User: The target is a bacterial nucleoside triphosphate pyrophosphatase.

Target sequence: MSLIQRNVVLASGSPYRKRLLEEAGVAFRVVVSHVDEDLHPHDEPHAYVRSLASRKAMAVVPSCPDALVIAADTICTWRGRIINKPADEADARRMIAEACDARLQRVITGVCVVDSRDMTTLSFAECSIVEMRPASAEQIDAYVRSGEPMGKCGALAIESSGSFVARYEGSYANIMGLPVERLLPVLLKLDA

Starting minibinder: DDDDDEIEELKKRLRRLISIYRRIYREYKRRKRNGDDDDADDLKKLLKKIRKLIIKIIKRILRR

Predicted starting complex, target first:
């Protein structure tokens, strides 16, 4: 017996999001979205991630005529600024050093669920706070050489960067990219 | 054998459901503390559904 009876589509290729939804006991399939993400985010991080999540979900809806379509977008911020993914290893070193110096990051994930049958849409944004430890240049270099920073906003994967993280507040699943604790009630409402 | 494989799959699913139950329960408590009663009610409904699934799986394991 499955927790959610409707067909569920995850509009994300993220292995972390896939794992989180699997661990939540939801059966689903993946349809990768092709959304232009070259927007220039300046303000209002919550609105930005919800907008991107909505665009990703809507891009998949035409392919999925009878499904609950889930999309998400995750950013890191500190000092009120959205932190991009690293362009190369040097950029990753700089980002990690800045994160450790800033001490606090906010990880914000926007989630959008579209019922493709009637276009009912529910969205939200979830924020978690991550407190960083000081780190030596050697620690940062070793982490960058591991390849873990690439493809991640703020250049840190929470699972592999425990020595850089003092503590966190809020949802760990949100930091990983999909706040299943808030997502599951939304799915349940639409499953009726 | 086939019966042993089914029991192991049920145990794996049971561990996953218990894990998500604990995670949802922590969020429920947080919402109650913050006065978010509508959100908390939604989580309470979810906890009831997960608990029913856990009981169903335990019963299937014990019939063996």
């Amino acid at each position: 017996m499955s927790l959610i009876q409707r067909n569920v589509v995850l509009a994300s290729g993220s292995p972390y999001r896939k794992r989180l939804l699997e661990e939540a006991g939801v059966a689903f399939r993946v349809v990768v979205s092709h959304v232009d993400e070259d927007l220039h985010p300046h303000d209002e991080p919550h609105a930005y991630v919800r907008s991107l999540a909505s665009r990703k979900a809507m891009a998949v809806v035409p392919s999925c005529p009878d499904a609950l379509v889930i999309a998400a977008d995750t950013i890191c911020t500190w000092r009120g600024r959205i932190i991009n993914k690293p362009a190369d290893e040097a950029d990753a070193r700089r980002m990690i050093a800045e994160a450790c110096d800033a001490r606090l990051q906010r990880v914000i994930t926007g989630v959008c669920v579209v019922d493709s049958r009637d276009m009912t849409t529910l969205s939200f944004a979830e924020c978690s706070i991550v407190e960083m430890r000081p780190a030596s240049a050697e620690q940062i270099d070793a982490y960058v050489r591991s390849g873990e920073p690439m493809g991640k906003c703020g250049a840190l994967a929470i699972e592999s960067s425990g020595s850089f993280v003092a503590r966190y507040e809020g949802s760990y699943a949100n930091i990983m990219g999909l706040p299943v604790e808030r997502l599951l009630p939304v799915l349940l409402k639409l499953d009726a | 054998d086939d019966d042993d494989d089914e029991i192991e799959e049920l145990k794996k699913r049971l561990r996953r459901l218990i894990s998500i139950y604990r995670r949802i329960y922590r969020e429920y408590k947080r919402r109650k503390r913050n006065g978010d009663d509508d959100d908390a009610d939604d989580l309470k409904k979810l906890l009831k559904k997960i608990r029913k699934l856990i009981i169903k799986i335990i019963k299937r394991i014990l019939r063996r």

Expert: All structures and binding effects here are computed rather than measured, and may be mistaken.

User: What are the binder replacements Ile24Lys, Asp42Ile, Lys49Ile and Leu53Val likely to do to binding?

Expert: Likely diminish it. Asp42 forms a salt bridge with target Lys189, which isoleucine cannot keep. Ile24 rests on target Glu181, while Lys49 and Leu53 meet target Leu3. The variant has no reliable pose, so the cause is uncertain, and the starting design stays.

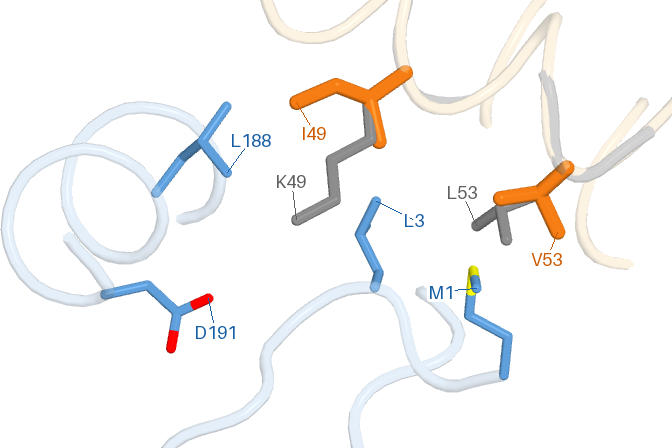
Lys49Ile and Leu53Val overlaid on the earlier pose near target Leu3, with old side chains gray, new ones orange and target residues blue. Dashes in these pictures mark polar contacts in a single prediction; the discussion ignores those that don't recur across predictions.

User: Would Arg31Leu, Leu43Asn, Lys49Phe and Lys56Pro compromise the binder's hold?

Expert: Yes, the hold probably weakens, and no clear pose emerges. Leucine forfeits Arg31's salt bridge with target Glu126, asparagine puts a polar group where Leu43 meets target Pro185, and proline may disrupt the second helix. Any of these could contribute.

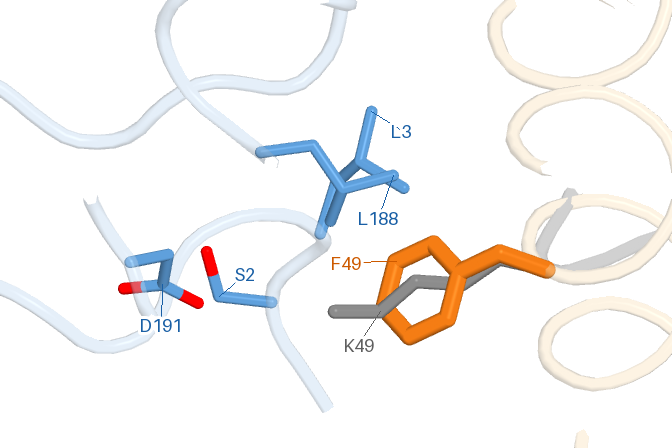
Lys49Phe overlaid on the earlier pose near target Leu3, Leu188 and Asp191.

User: If we make Arg13Lys, Arg16Val, Leu43Ile and Leu46Met, do we lose affinity?

Expert: Yes, predicted affinity falls sharply. Arg13 hydrogen-bonds to the backbone of target Met1, and Leu46 nestles among target Leu3, Leu184, Pro185 and Leu188. The replacements are mostly conservative, and without a trustworthy pose the size of the loss is unexplained.

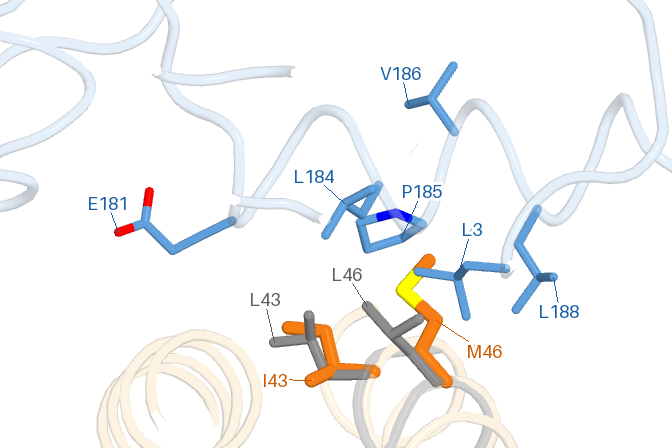
Leu46Met and Leu43Ile overlaid on the earlier pose near target Leu184, Pro185 and Leu188.

User: Is the variant with Arg13Gln, Ile20Val, Leu46Glu and Lys49Ile worth pursuing for binding?

Expert: No, it is predicted to bind worse, and its placement is uncertain. Glutamate at 46 would bring a charge into a nonpolar patch, and valine shortens Ile20, which lies against target Ala24 and Leu184. Both are plausible costs, but neither is tested alone.

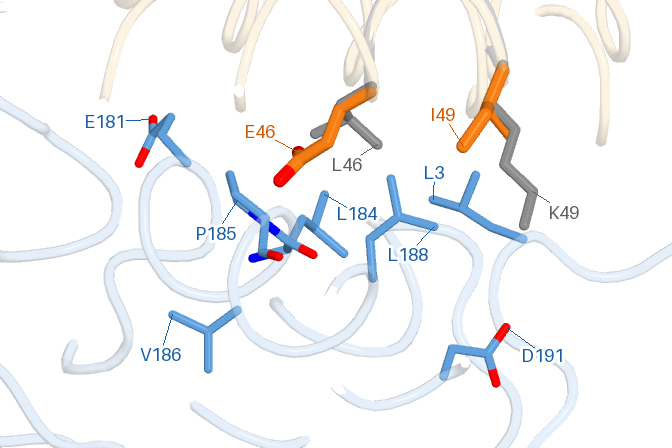
Leu46Glu and Lys49Ile overlaid on the earlier pose near target Leu3, Leu184 and Leu188.

User: What's Arg30Glu likely to do to binding?

Expert: Likely diminish it. Arg30 only grazes target Glu126 and Gly170, yet replacing it leaves no dependable pose. Reversing the charge may turn a loose attraction to Glu126 into repulsion.

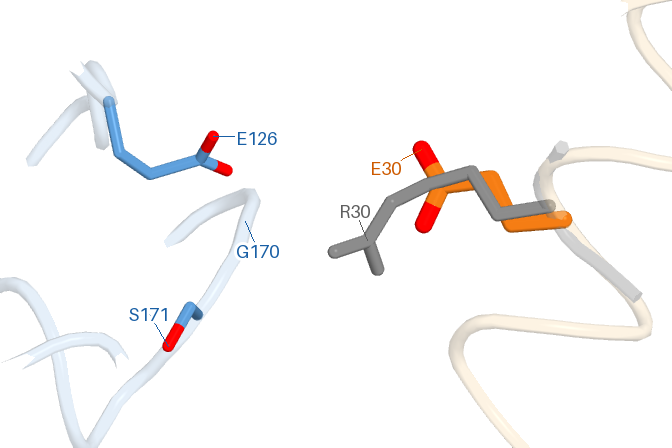
Arg30Glu overlaid on the earlier pose near target Glu126 and Gly170.

User: Would Arg13Lys, Ile24Leu, Glu27Lys and Leu53Val loosen the hold?

Expert: Yes, they likely would. Glu27 lies against target Glu181 and near target Glu126, so lysine looks attractive by charge. But Arg13's backbone bond and the packing at 24 and 53 are also at stake, and the unresolved pose cannot separate these effects.

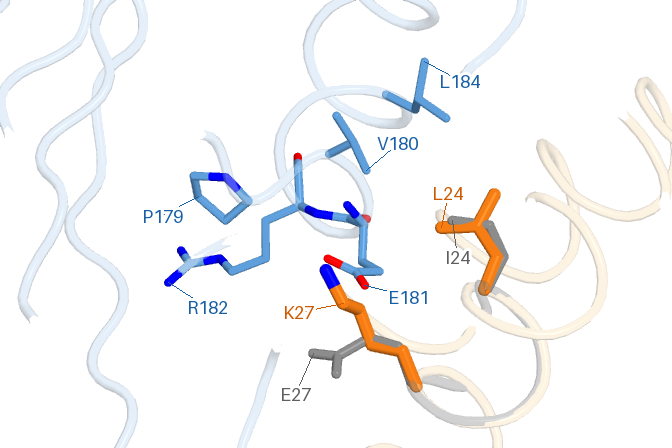
Glu27Lys and Ile24Leu overlaid on the earlier pose near target Glu181 and Leu184.

User: With Arg13Asn, Arg23Tyr, Asp42Tyr and Lys56Leu, do we lose affinity?

Expert: Yes, affinity is expected to fall. The tyrosines give up the salt bridges from Arg23 to target Glu181 and from Asp42 to target Lys189. No convincing pose shows anything compensating, and the starting sequence remains the best design so far.

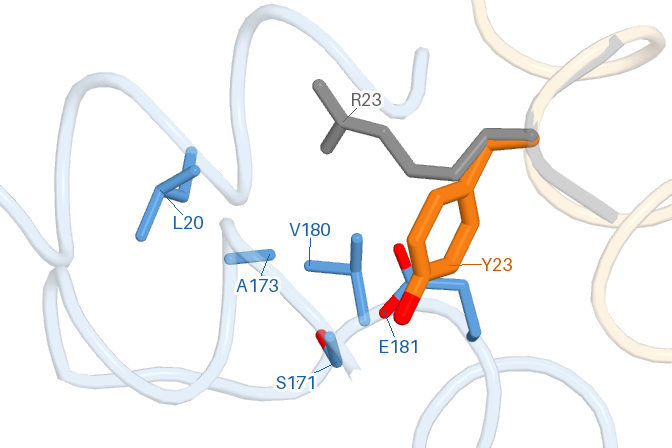
Arg23Tyr overlaid on the earlier pose near target Val180 and Glu181.

User: Is the Arg23Phe, Lys56Tyr variant worth pursuing?

Expert: Yes, it is predicted to bind better, and both replacements carry forward. Phe23 loses the salt bridge but lies against target Glu181 and Arg182, whose side chains have nonpolar stretches that can support a ring. Lys56 only brushed target Met1, and Tyr56 has no lasting contact.

The binder also shifts: its Arg13 and Arg16 engage target Glu23, while its Ile24 and Glu27 leave Glu181. The gain may reflect this whole rearrangement.

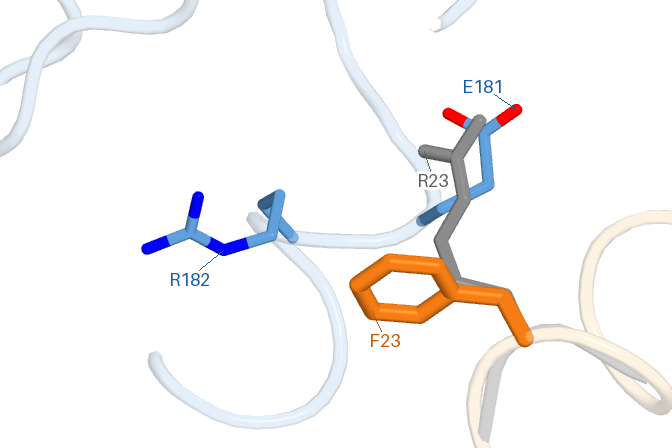
Arg23Phe near target Glu181 and Arg182, with the old binder overlaid on the new pose.

User: What are Arg13Met, Leu46Val, Lys49Arg and Ile57Val likely to do?

Expert: Likely enhance binding greatly, making this the best design so far. Lys49 had only a marginal contact after the previous step. Arg49 hydrogen-bonds to the target's Leu3 backbone, lies along Leu188 and forms a salt bridge with Asp191, a good use of arginine's reach and branched tip.

Position 13 moves from target Glu23 to Met1, which Val57 now meets too. Val46 keeps target Leu184 and Pro185 but lets go of Leu188. The pose shifts again, bringing binder Ile24 onto Glu181 and Leu184, returning Glu27 near Glu181 and breaking Arg16's salt bridge. No replacement can take sole credit.

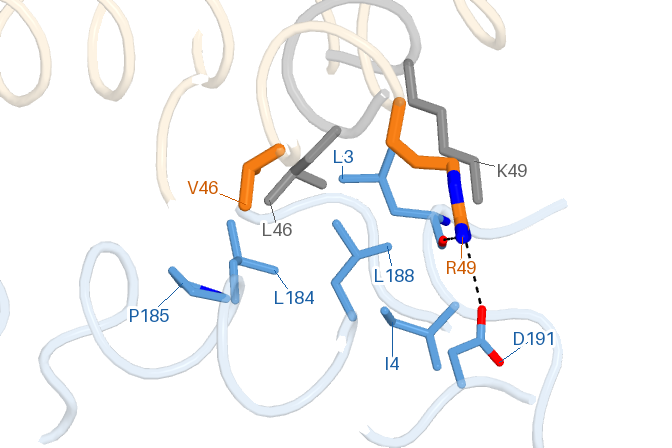
Lys49Arg and Leu46Val near target Leu3, Leu184, Pro185, Leu188 and Asp191.

User: Would Met13Phe compromise the hold?

Expert: Unlikely; the hold probably tightens, and Phe13 is kept. Methionine rests only on target Met1, whereas phenylalanine also reaches Ser2 and Gly25. Its broad, flat ring seems to cover these neighboring loops better.

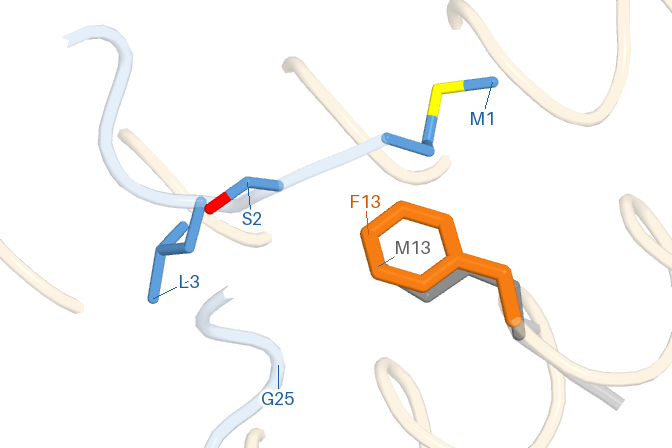
Met13Phe near target Met1, Ser2 and Gly25.

User: If we make Glu27Val and Lys45Arg, do we lose affinity?

Expert: No, predicted affinity is about the same. Val27 keeps the packing on target Glu181 and removes a like-charge pairing, without evident gain. Either residue at 45 just skims target Leu188. Neither replacement is adopted at this step.

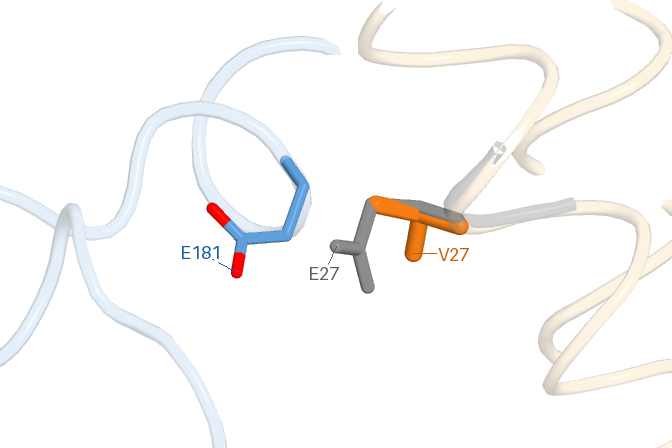
Glu27Val beside target Glu181.

User: Is Ile50Lys worth pursuing for binding?

Expert: No, it is predicted to bind far worse. Ile50 sits against target Leu3, and with lysine there the binder has no well-defined pose. Pushing a charged group against that leucine probably spoils an important hydrophobic contact.

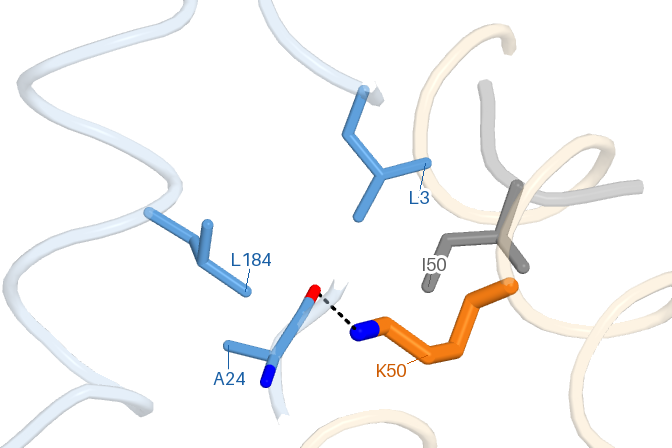
Ile50Lys near target Leu3, Ala24 and Leu184.

User: What are Arg16Lys, Glu27Lys, Arg30Gln and Arg49Met likely to do?

Expert: Likely diminish binding severely. Methionine can make neither Arg49's salt bridge to target Asp191 nor its side-chain hydrogen bond to target Leu3. That is a plausible cause, since Arg16 and Arg30 are peripheral and Lys27 should suit target Glu181 by charge, but no reliable pose confirms it.

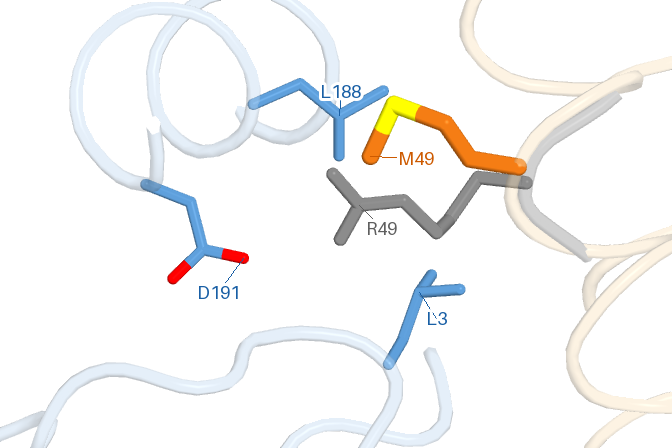
Arg49Met overlaid on the earlier pose near target Leu3, Leu188 and Asp191.

User: Would Lys45Arg alone compromise the hold?

Expert: Unlikely; the hold probably stays the same, so Lys45 remains. Both side chains are positive and hardly reach target Leu188. This suggests that Glu27Val was also roughly neutral when paired with it.

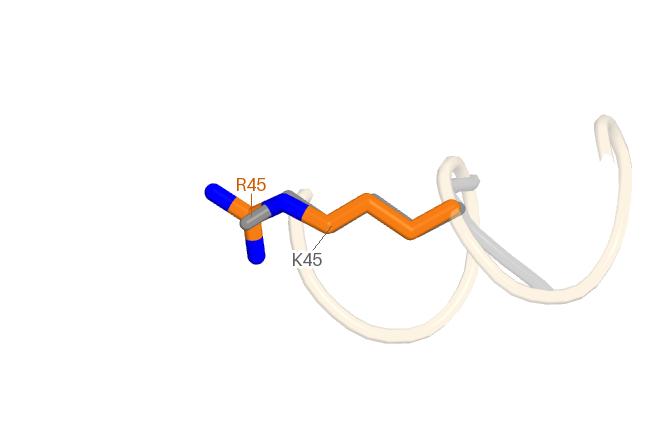
Lys45Arg, with no target residue close enough to be drawn.

User: With Phe13Leu, Asp42Ile, Tyr56Leu and Arg60Tyr, do we lose affinity?

Expert: Yes, predicted affinity drops steeply. Leucine removes the ring spanning target Met1, Ser2 and Gly25. By now Tyr56 also rests on Met1, with Arg60 at its fringe, and Asp42 rests on target Pro185. Losing the rings around Met1 may matter, though the variant cannot be placed with confidence.

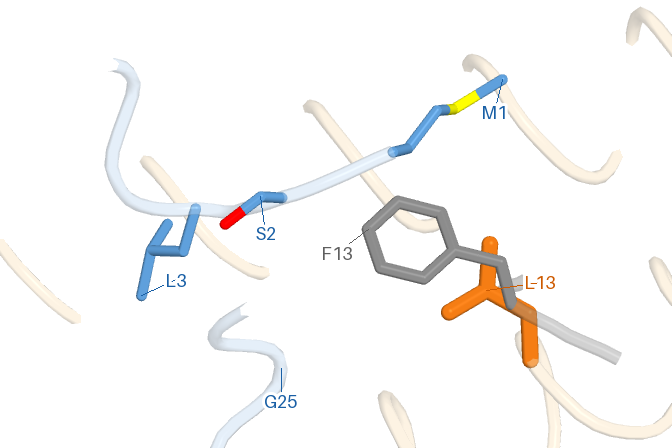
Phe13Leu near target Met1, Ser2 and Gly25.

User: Is the variant with Phe13His, Phe23Arg, Glu27Leu and Ile55Lys worth pursuing?

Expert: No, it is expected to bind worse. His13 touches target Met1 and hydrogen-bonds to its backbone, but loses Ser2 and Gly25. Arg23 regains the salt bridge to target Glu181, Leu27 packs there too, and position 55 stays clear of the target.

Binder Leu10, Leu17 and Leu53 gain contacts at the target's N-terminus, while Asp42 leaves Pro185. The new polar bonds apparently do not make up for the lost phenylalanines.

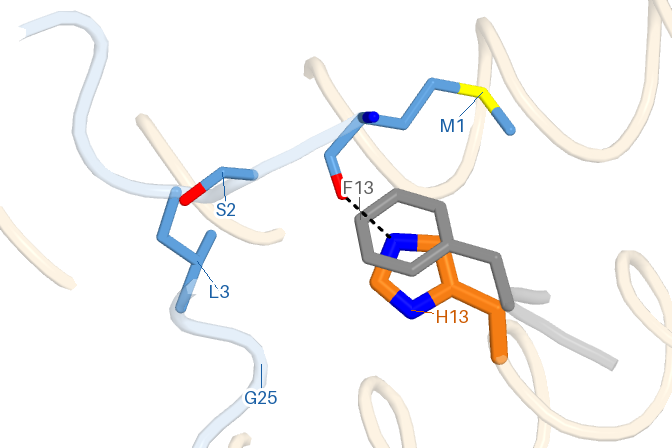
Phe13His near target Met1, Ser2 and Gly25.

User: What are Phe13Tyr, Ile20Arg, Phe23Leu and Arg60Lys likely to do?

Expert: Likely diminish binding greatly, with no settled pose. Arginine puts a long, charged side chain where Ile20 fits against target Ala24 and Leu184. That is a natural suspect, but the added hydroxyl at 13 and the lost ring at 23 could also contribute.

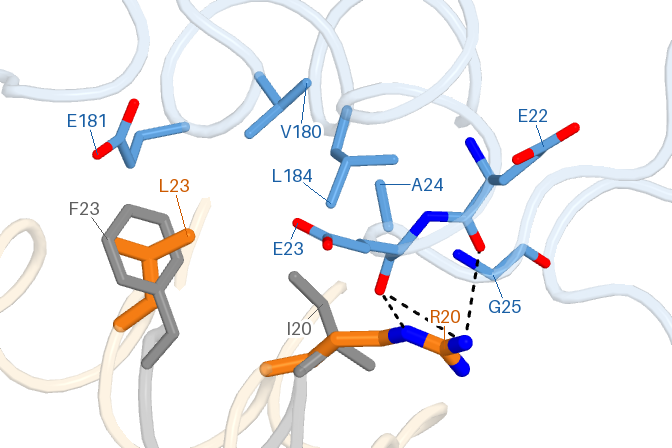
Ile20Arg and Phe23Leu near target Ala24, Glu181 and Leu184.

User: Would Glu27Val, Leu53Val, Tyr56Lys and Arg60Glu compromise the hold?

Expert: Unlikely; the hold probably tightens, and these replacements are kept. Val27 meets target Glu181 without repulsion, and the smaller Val53 still reaches target Leu3. Binder Leu17 gains contact with Leu3 while Arg49 stops packing against it. Lys56 only brushes target Met1, and Glu60 has no steady partner.

Since Glu27Val seemed neutral earlier, the gain may come from resettling around Leu3, though the contacts don't establish that.

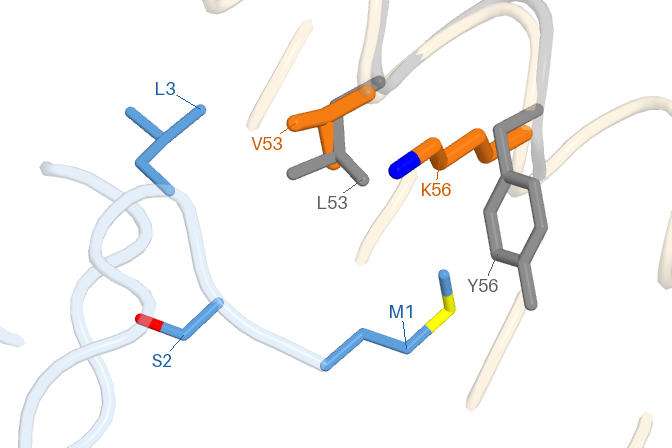
Leu53Val and Tyr56Lys near target Met1, Ser2 and Leu3.

User: Which design is best overall?

Expert: The one from that last step, predicted to bind far better than the start, with a confidently modelled interface.

Final sequence: DDDDDEIEELKKFLRRLISIYRFIYRVYKRRKRNGDDDDADDLKKVLKRIRKVIIKVIKEILRR

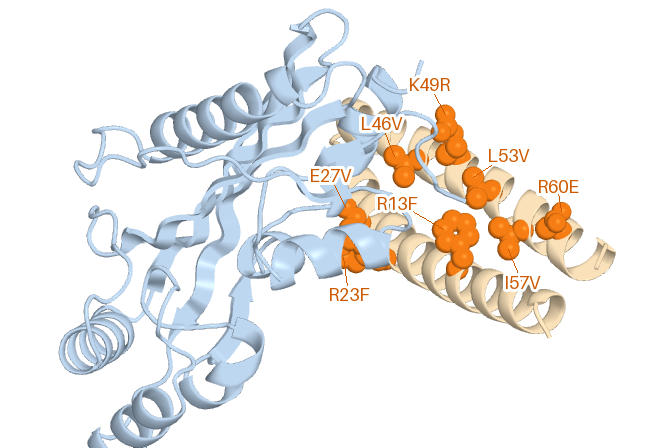
The final complex, with the target pale blue, the binder pale orange and side chains that differ from the start as orange spheres.

User: What does this target want from a binder?

Expert: The predictions favor a largely nonpolar face across two helices. At the target's N-terminus, binder Phe13 covers Met1, Ser2 and Gly25, Val57 meets Met1, and Leu17, Ile50 and Val53 surround Leu3. Single replacements give the clearest support to phenylalanine at 13 and a hydrophobic residue at 50.

Aliphatic side chains at binder positions 20, 24 and 46 cover target Leu184 and nearby Ala24 and Pro185, while Phe23 and Val27 lie against target Glu181. Charges are favored at the edge, where binder Arg49 pairs with Asp191 and bonds to the Leu3 backbone, and binder Asp42 pairs with Lys189. Most of these preferences rest on combined replacements and are less certain.

The predictions argue against lysine at 50 and, in the starting design, glutamate at 30. More tentatively, they disfavor charges at 20 or 46, losing Arg49, and trading the phenylalanines for polar bonds.